Mutating a nanobody against a DUF6318 family protein

The surface this nanobody covered, on a DUF6318 family protein from Dermacoccus, was a stretch of beta strands rich in alanine and other small residues, bordered by charged side chains and neighbouring helices. Every verdict on binding here came from a computed assessment of a modelled structure, and nothing was measured.

Target sequence: MAPSDMSRIASGNGSTSTSKGTKSSAVSTSLSAPADRFAIPEAAKAHTHEGAKAFVKFYWQTLNALDRAPQEGVLPRFGASDCESCRLQEKAGKKLVAEGARIESKNARYSNFQVRKDSTPDSVIVTFVQEDDGSTRIEANGARKVLPPVNLAVAARADWNGAEWKLGASGADERP

Starting nanobody: EVQLVESGGGLVQAGGSLRLSCVASGITISGKSMAWYRQPPGNERDWVATIFGGSTDYADSVKGRFTVSRDNAKNTLYLQMNSLEPEDTATYYCWDPFLFIWGQGTLVTVSS

Computed backbone of the complex, before any changes:
């Protein structure tokens, strides 16, 4: 697996820069941007386990979309300020933008969303399965490189900041 | 109980080498994502290196000098650190990103 690919780094071997613990208190941005293609779905806005699952699914769908059409500054909207996996994912996305490259996954899918029992109401650890049937990295000059299928067990921590979910950490293991 | 225990830290002169170990118990680390992080004095924890399946990746500041590896028979993750610089001074942590478990850390001090 190529660690520089955003969706494959998406599980990021996450870290928290936990010494600062700062949670974003940002209220949603103005509704003056109705064409926002990365809007948090209504299901992901509830302060519940189901809302946390929906938010995590949204986050991974966003990673896949950003691999396909790289854009800086999107992931930071959904990550806590101390989310190292989020920083690494944004760094990988910035590299795709700078190189004019993108990644098209085949049949990306996310399943088996569970809440881990060590969750709290404000810090929900969601596990799920991330799969695809391979990917193609496409360079700016049109050159193509085929990447192997992905089959990952993912753990993601969604943190509630008083108004919305933010991704706080994530990691992945290869499934057999 | 799952535990990660780092060792191998110490005082070393610039240009020297150290090998850090992270012994895992309660889990088998073969094939898992595992990572090394470091926290310089008074600073945030920074990513150093990751091993994931057969692949490795490194922070730019350590690429070419550090090597992450594992010994499945000993259930141990390693960080070989060569050409050490004073800026490498930090507490080094082993991280299991799926279980969200840190080790206790091992201090590396690189003197000029």
């Amino acid at each position: 697996m190529a660690p520089s690919d955003m969706s494959r780094i998406a599980s990021g071997n996450g870290s928290t820069s936990t010494s600062k613990g700062t949670k974003s208190s940002a209220v949603s941005t103005s509704l003056s941007a109705p064409a926002d293609r990365f809007a948090i779905p209504e299901a992901a806005k509830a302060h519940t386990h189901e809302g946390a699952k929906a938010f995590v699914k949204f986050y991974w769908q966003t990673l896949n979309a950003l691999d396909r059409a790289p854009q800086e500054g999107v992931l930071p909207r959904f990550g806590a300020s101390d989310c190292e996996s989020c920083r690494l994912q944004e760094k990988a996305g910035k590299k795709l933008v700078a190189e004019g490259a993108r990644i098209e996954s085949k049949n990306a899918r996310y399943s088996n969303f569970q809440v881990r029992k060590d969750s709290t109401p404000d810090s929900v650890i969601v596990t799920f399965v991330q799969e695809d049937d391979g990917s193609t990295r496409i360079e700016a000059n049109g050159a193509r490189k085929v990447l192997p299928p992905v089959n990952l067990a993912v753990a993601a921590r969604a943190d509630w900041n008083g108004a919305e979910w933010k991704l706080g950490a994530s990691g992945a293991d290869e499934r057999p | 109980e799952v535990q990660l225990v780092e060792s191998g830290g110490g005082l070393v002169q610039a240009g020297g080498s150290l090998r850090l170990s992270c012994v895992a118990s309660g889990i088998t680390i073969s094939g898992k994502s595992m990572a090394w992080y470091r926290q310089p004095p008074g600073n945030e924890r920074d990513w150093v290196a990751t091993i994931f399946g057969g692949s490795t990746d490194y922070a730019d500041s350590v690429k070419g000098r550090f090597t992450v590896s594992r010994d499945n028979a000993k259930n141990t993750l390693y960080l070989q650190m060569n050409s050490l610089e004073p800026e490498d001074t930090a507490t080094y942590y082993c991280w299991d990103p799926f279980l969200f478990i840190w080790g206790q850390g091992t201090l590396v001090t690189v003197s000029s």

Numbering is sequential along each chain and follows no antibody scheme. At the start, binder CDR3 residues 97 to 100 lay across the strands, CDR1 met target A172 and D173, and framework residues Y37 and W47 rested on target E84 and L88. Each mutant was compared with the parent sequence, the best design up to that point.

The first mutant was S55->W/F98->Y. In CDR2, S55 had grazed target P3, while F98 lay over target A153 to A155, A172 and D173, its backbone hydrogen-bonded to target R116. This mutant was predicted to bind more avidly and became the parent sequence. The pose shifted, Y98 traded target A172 for G171, and binder S33 gained a backbone-to-backbone hydrogen bond with target A172. W55 found no steady partner, but neither mutation could be credited alone.

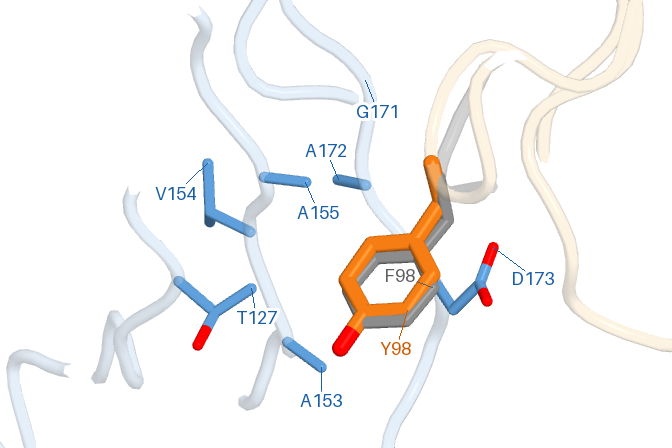
F98->Y beside target A153 to A155 and G171 to D173, with the old side chain gray, the new one orange and target residues blue. Throughout, dashed lines are the polar contacts of just the one model drawn; the text goes by what most predictions agree on, which may be fewer bonds.

P97->H replaced a proline resting on target G171. It was a setback for predicted binding and was dropped. Histidine only brushed target S170 and G171, and the binder shifted, losing its framework contacts with target E84 and L88. The imidazole ring probably fitted poorly against this flat spot.

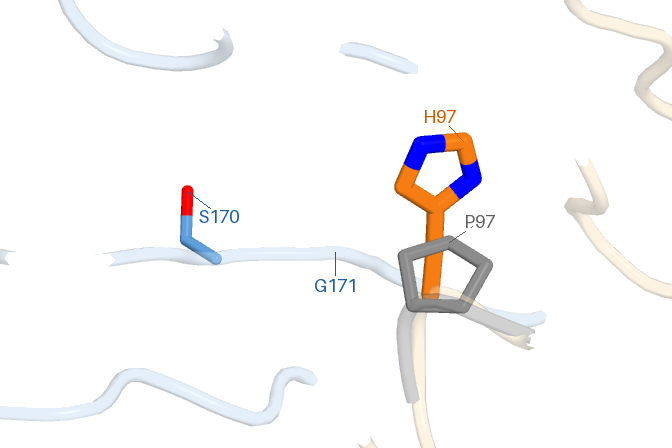
P97->H with target S170 and G171.

G31->N changed a CDR1 glycine whose backbone bonded to that of target E174. The computed affinity held steady, and glycine stayed. The bond survived, as one needing no side chain might, although binder Y37 left target E84.

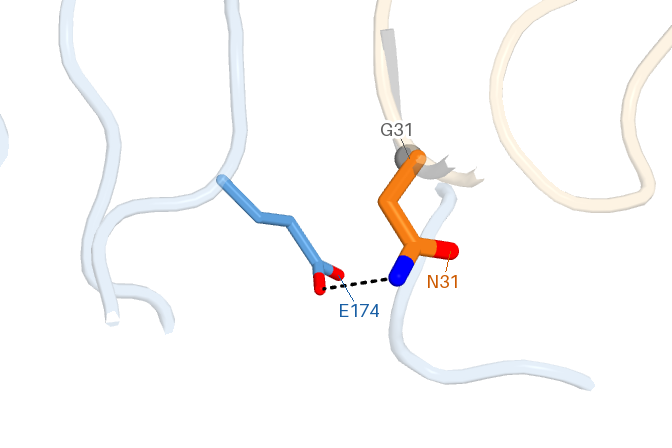
G31->N by target E174, with the old binder laid onto the new pose.

F100->M altered the residue then lying against target I125, A155, R157 and A169. The bottom line was greatly improved predicted binding, and M100 entered the parent sequence. Methionine kept those partners and added target A156, while binder W55 settled onto target M6. A flexible nonpolar chain probably followed this patch more closely than a rigid ring could.

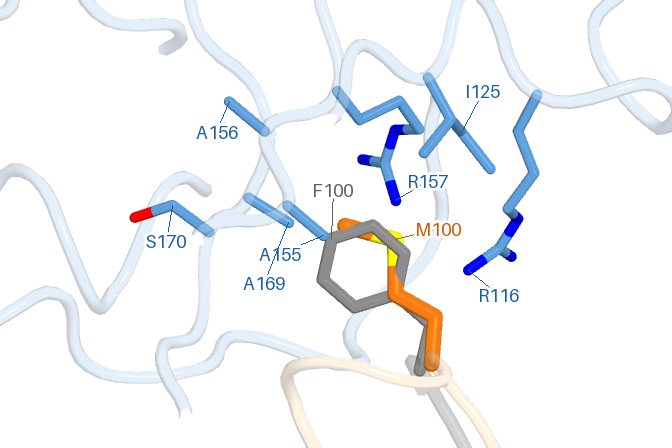
F100->M among target I125, A155, A156, R157 and A169.

M100->W put an indole on that same patch. Carrying it, the binder was expected to attach far less firmly, so methionine stayed. Tryptophan reached target R116 but lost A156 and A169, and in the shifted pose binder F52 left target L152 and E174. The ring system was probably too bulky to seat well.

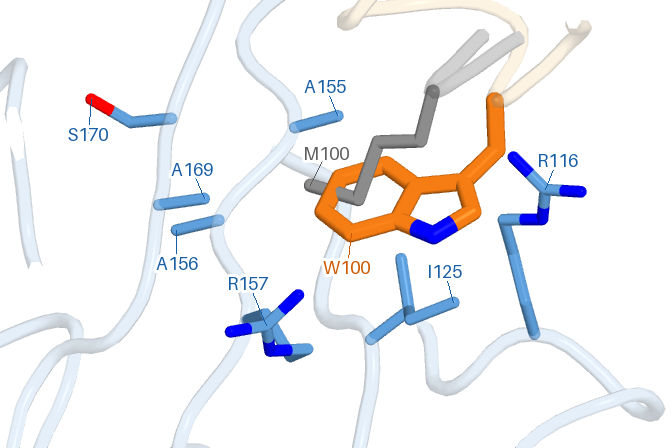
M100->W among target R116, I125, A155 and R157.

In T50->V/P97->R, the threonine had only skimmed target L88, and the proline sat on target G171. The mutant was predicted to bind more avidly, and both mutations were carried forward. V50 packed against target M6 and L88, plausibly better company for a methyl group than for a hydroxyl, while R97 retained the contact with target G171. Their separate contributions remained unresolved.

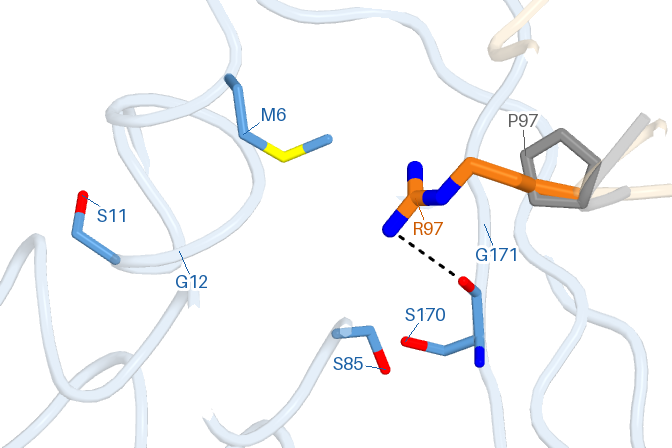
P97->R with target M6, S85, S170 and G171.

W55->S restored the original serine where tryptophan now leaned on target M6. The reversion was a setback for modelled binding, and W55 remained. Serine hardly reached the methionine, and binder G31 and V50 lost their respective holds on target E174 and L88. A large nonpolar face therefore seemed useful here.

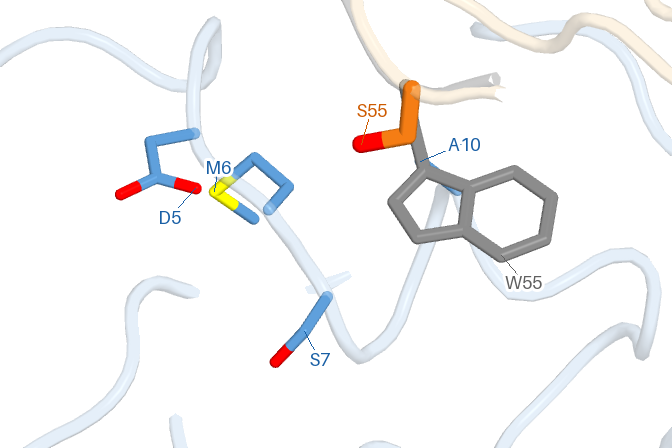
W55->S near target D5, M6, S7 and A10.

K32->H/Y58->D changed a lysine salt-bridged to target D173 and a tyrosine at the fringe of target K91. Predicted affinity stayed about level, and neither mutation was kept. H32 still lay against target D173 without the salt bridge, and D58 had no stable partner. New contacts from binder S33 and Y98 to target A172 may have compensated.

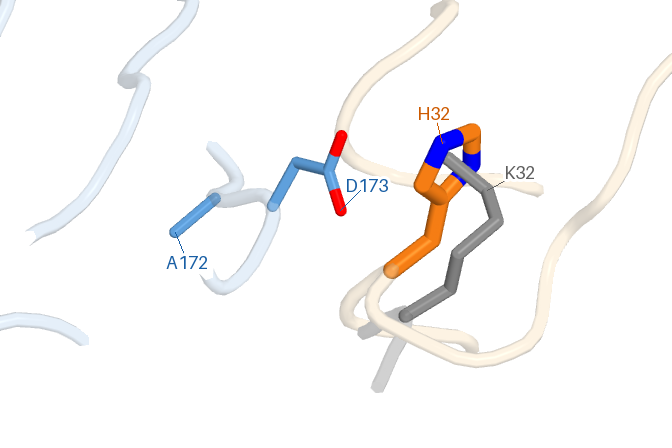
K32->H with target A172 and D173.

R97->T shortened the side chain covering target G171. The result was much poorer predicted binding, and arginine was retained. Threonine made only glancing contact with target S170 to A172, the pose moved, and binder V50 came off target L88. A short, branched residue probably could not fill the space as arginine had.

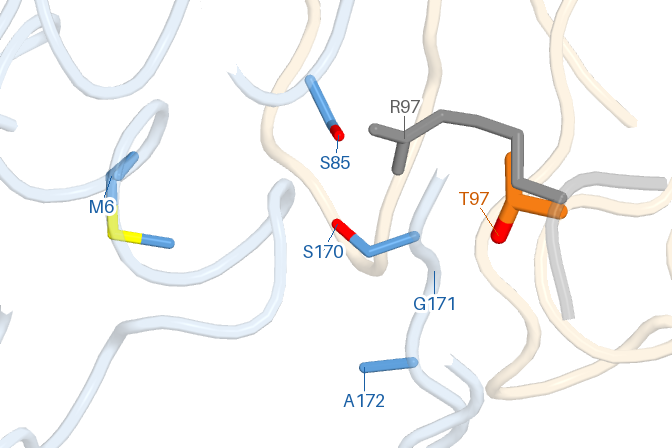
R97->T with target M6, S85 and S170 to A172.

F52->W/R97->Q enlarged a CDR2 ring lying on target L152, D173 and E174 and removed the charge over target G171. With this pair, the binder was predicted to attach far less firmly, and the parent sequence stood. Neither new side chain made more than slight contact, and binder G31 and S33 lost their backbone hydrogen bonds to the target. Either mutation could have loosened CDR1 from the strand.

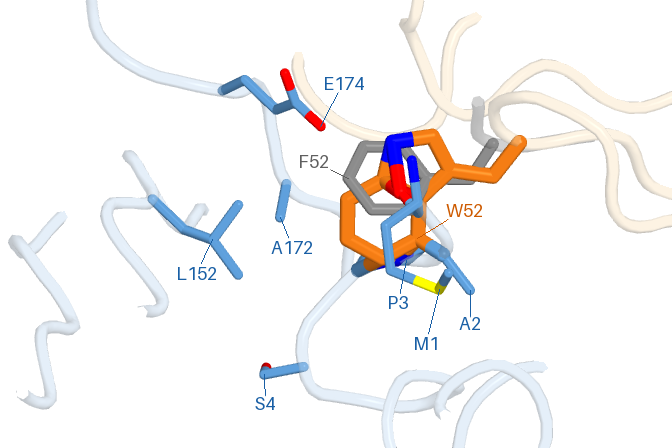
F52->W with target M1, P3, L152, A172 and E174.

K32->S/F52->I replaced both the lysine paired with target D173 and the ring on target L152, D173 and E174. This mutant was expected to bind less avidly and was set aside. S32 scarcely reached target D173, I52 merely brushed target I9, and binder W47 and V50 parted from target L88. The smaller side chains may together have left too little support along the strand.

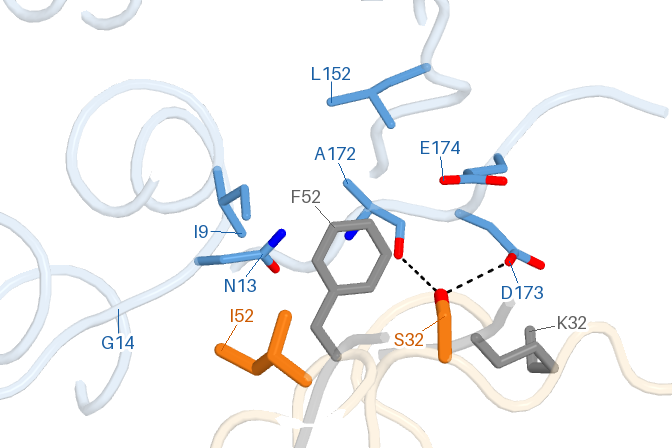
K32->S/F52->I with target I9, L152, D173 and E174.

F52->M/M100->W exchanged that same phenylalanine along with the methionine on the patch around target I125 and A169. The pair was a severe setback for computed binding and was discarded. M52 turned to target M6 and I9. W100 kept the patch and added target R116, but binder L99 lost its backbone bond to that arginine. Crowding by tryptophan would fit the earlier single mutant, though M52 may have contributed.

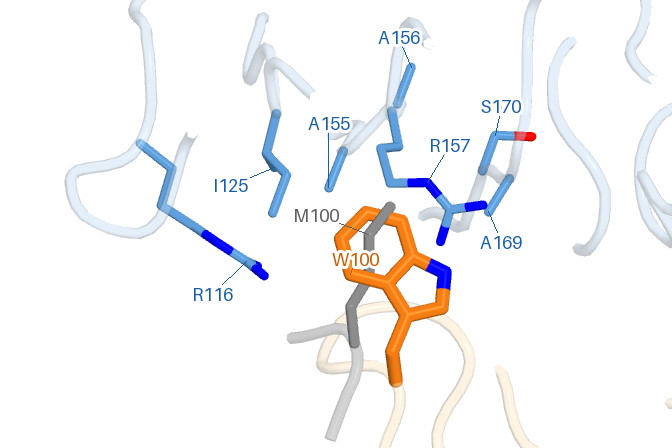
M100->W with target R116, I125, A155 to R157 and A169.

S33->E/Y98->W involved a serine whose backbone bonded to target D173 and the tyrosine over target A153 to A155. Predicted affinity declined sharply, leaving the parent sequence in place. Yet E33 formed hydrogen bonds to target S11 and A172, and W98 added one to the backbone of target A153. Binder V50 did lose target L88, but the contacts did not readily explain so large a fall.

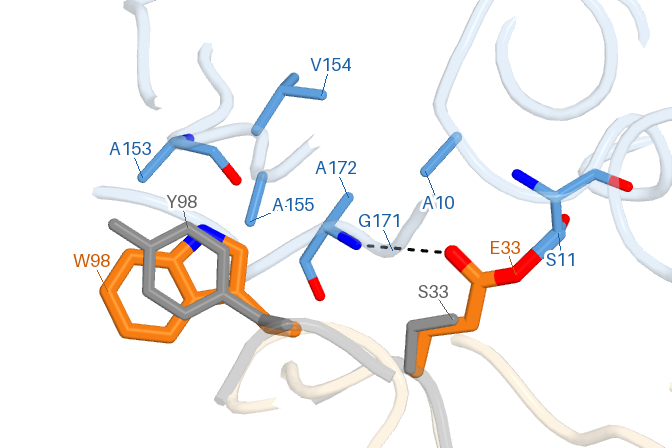
S33->E/Y98->W with target S11, A153 to A155 and A172.

D57->R/Y98->H reversed the charge of an aspartate that touched target L88 and paired with target K91, and put a smaller ring over target A153 to A155. The verdict was far poorer predicted binding, and both were dropped. No reliable pose emerged, so repulsion from target K91 and weaker packing on the strand were only conjectures.

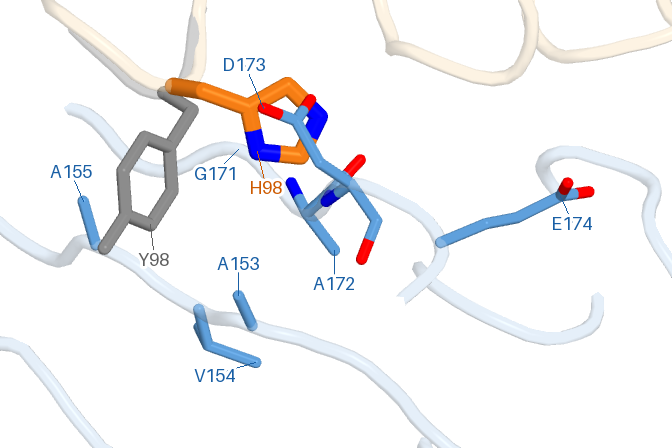
Y98->H laid onto the parent sequence's pose, with target A153 to A155 and G171 to E174.

Y58->F removed the hydroxyl from the tyrosine that grazed target K91. The binder was expected to attach about as firmly as before, and tyrosine stayed. F58 made no lasting contact, suggesting, as D58 had, a position peripheral to the interface.

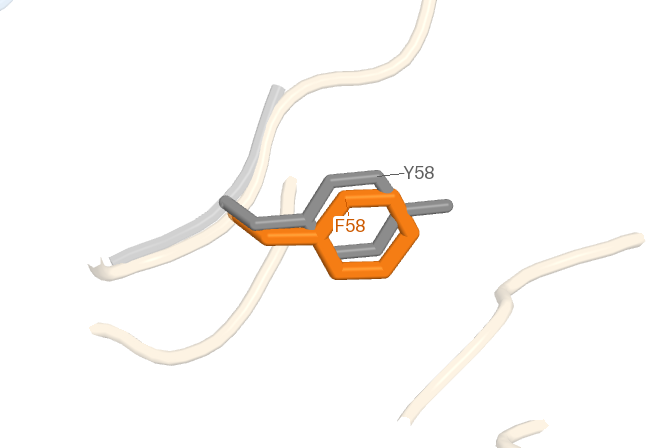
Y58->F, with no target residue close enough to be drawn.

F52->Y added a hydroxyl to the ring on target L152, D173 and E174. The mutant was predicted to bind much as the parent sequence did and was not adopted. Y52 lay against target N13 instead, and binder G31 and V50 lost contacts with target E174 and L88, respectively. Why those losses cost so little was unclear.

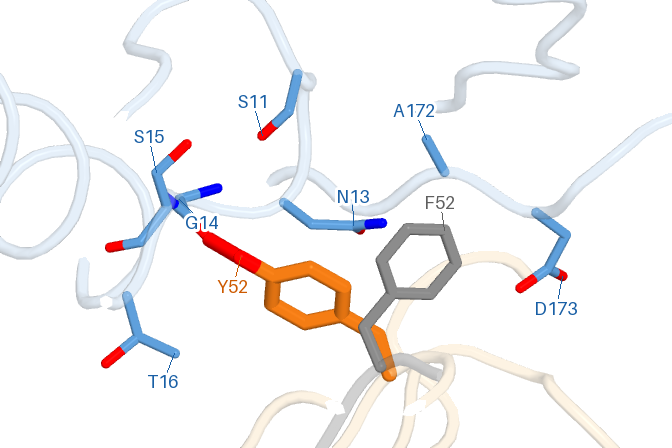
F52->Y with target S11, N13, A172 and D173.

Y98->F restored the original ring over target A153 to A155 and D173. Computed affinity was essentially unchanged, and Y98 remained. Phenylalanine kept tyrosine's contacts and added target T127, while binder V50 left target L88. The hydroxyl thus appeared dispensable in this background.

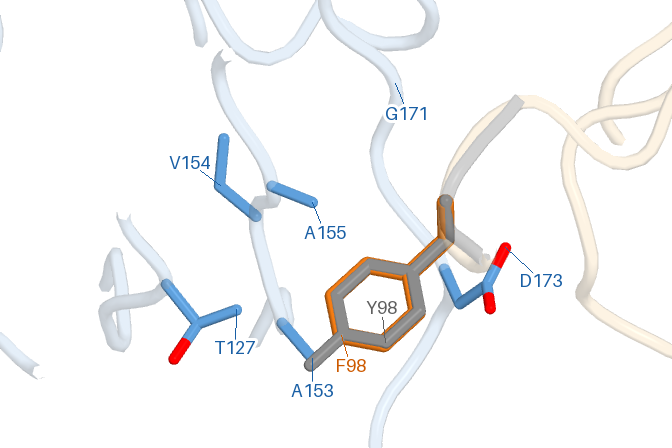
Y98->F with target T127, A153 to A155 and D173.

R97->I substituted a branched hydrocarbon for the arginine on target G171. It came down to much poorer predicted binding, and arginine stayed. Isoleucine still covered target G171, and the lost contact between binder V50 and target L88 had also gone in neutral mutants. Arginine's reach or charge may have mattered, but the contacts did not show how.

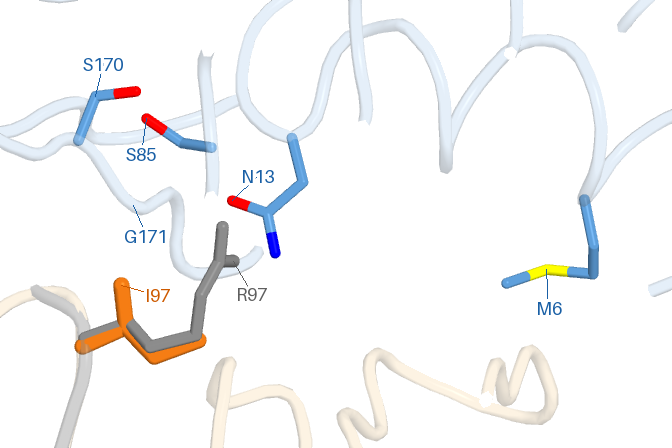
R97->I with target M6, N13, S85, S170 and G171.

The best design overall carried T50->V/S55->W/P97->R/F98->Y/F100->M. Its interface was modelled with confidence, and it was predicted to bind far better than the starting nanobody.

Final nanobody: EVQLVESGGGLVQAGGSLRLSCVASGITISGKSMAWYRQPPGNERDWVAVIFGGWTDYADSVKGRFTVSRDNAKNTLYLQMNSLEPEDTATYYCWDRYLMIWGQGTLVTVSS

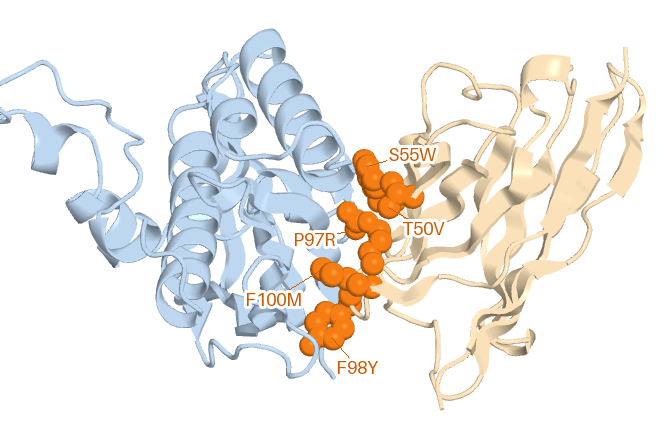
The whole final complex, with the target pale blue, the binder pale orange and side chains that differ from the start as orange spheres.

The predictions favored a binder with CDR3 fitted closely to the target's strands. That meant flexible methionine at binder position 100, tyrosine or phenylalanine at 98, and arginine at 97, with the backbone of 98 and 99 bonded to target R116. Around this core they favored tryptophan at binder position 55 against target M6 and phenylalanine or tyrosine at 52. Binder V50 on target M6 and L88, and D57 opposite target K91, belonged to the best design but were never tested alone. CDR1 held target D173 and E174 largely through its backbone, and binder positions 31 and 58 tolerated the changes tried.

The clearest things to avoid, by these predictions, were tryptophan at binder position 100, threonine, isoleucine or histidine at 97, and serine at 55. Tryptophan or histidine at 98, tryptophan, isoleucine or methionine at 52, and S32, E33, R57 and Q97 appeared only in double mutants with poorer predicted binding, so each remained suspect without being individually to blame.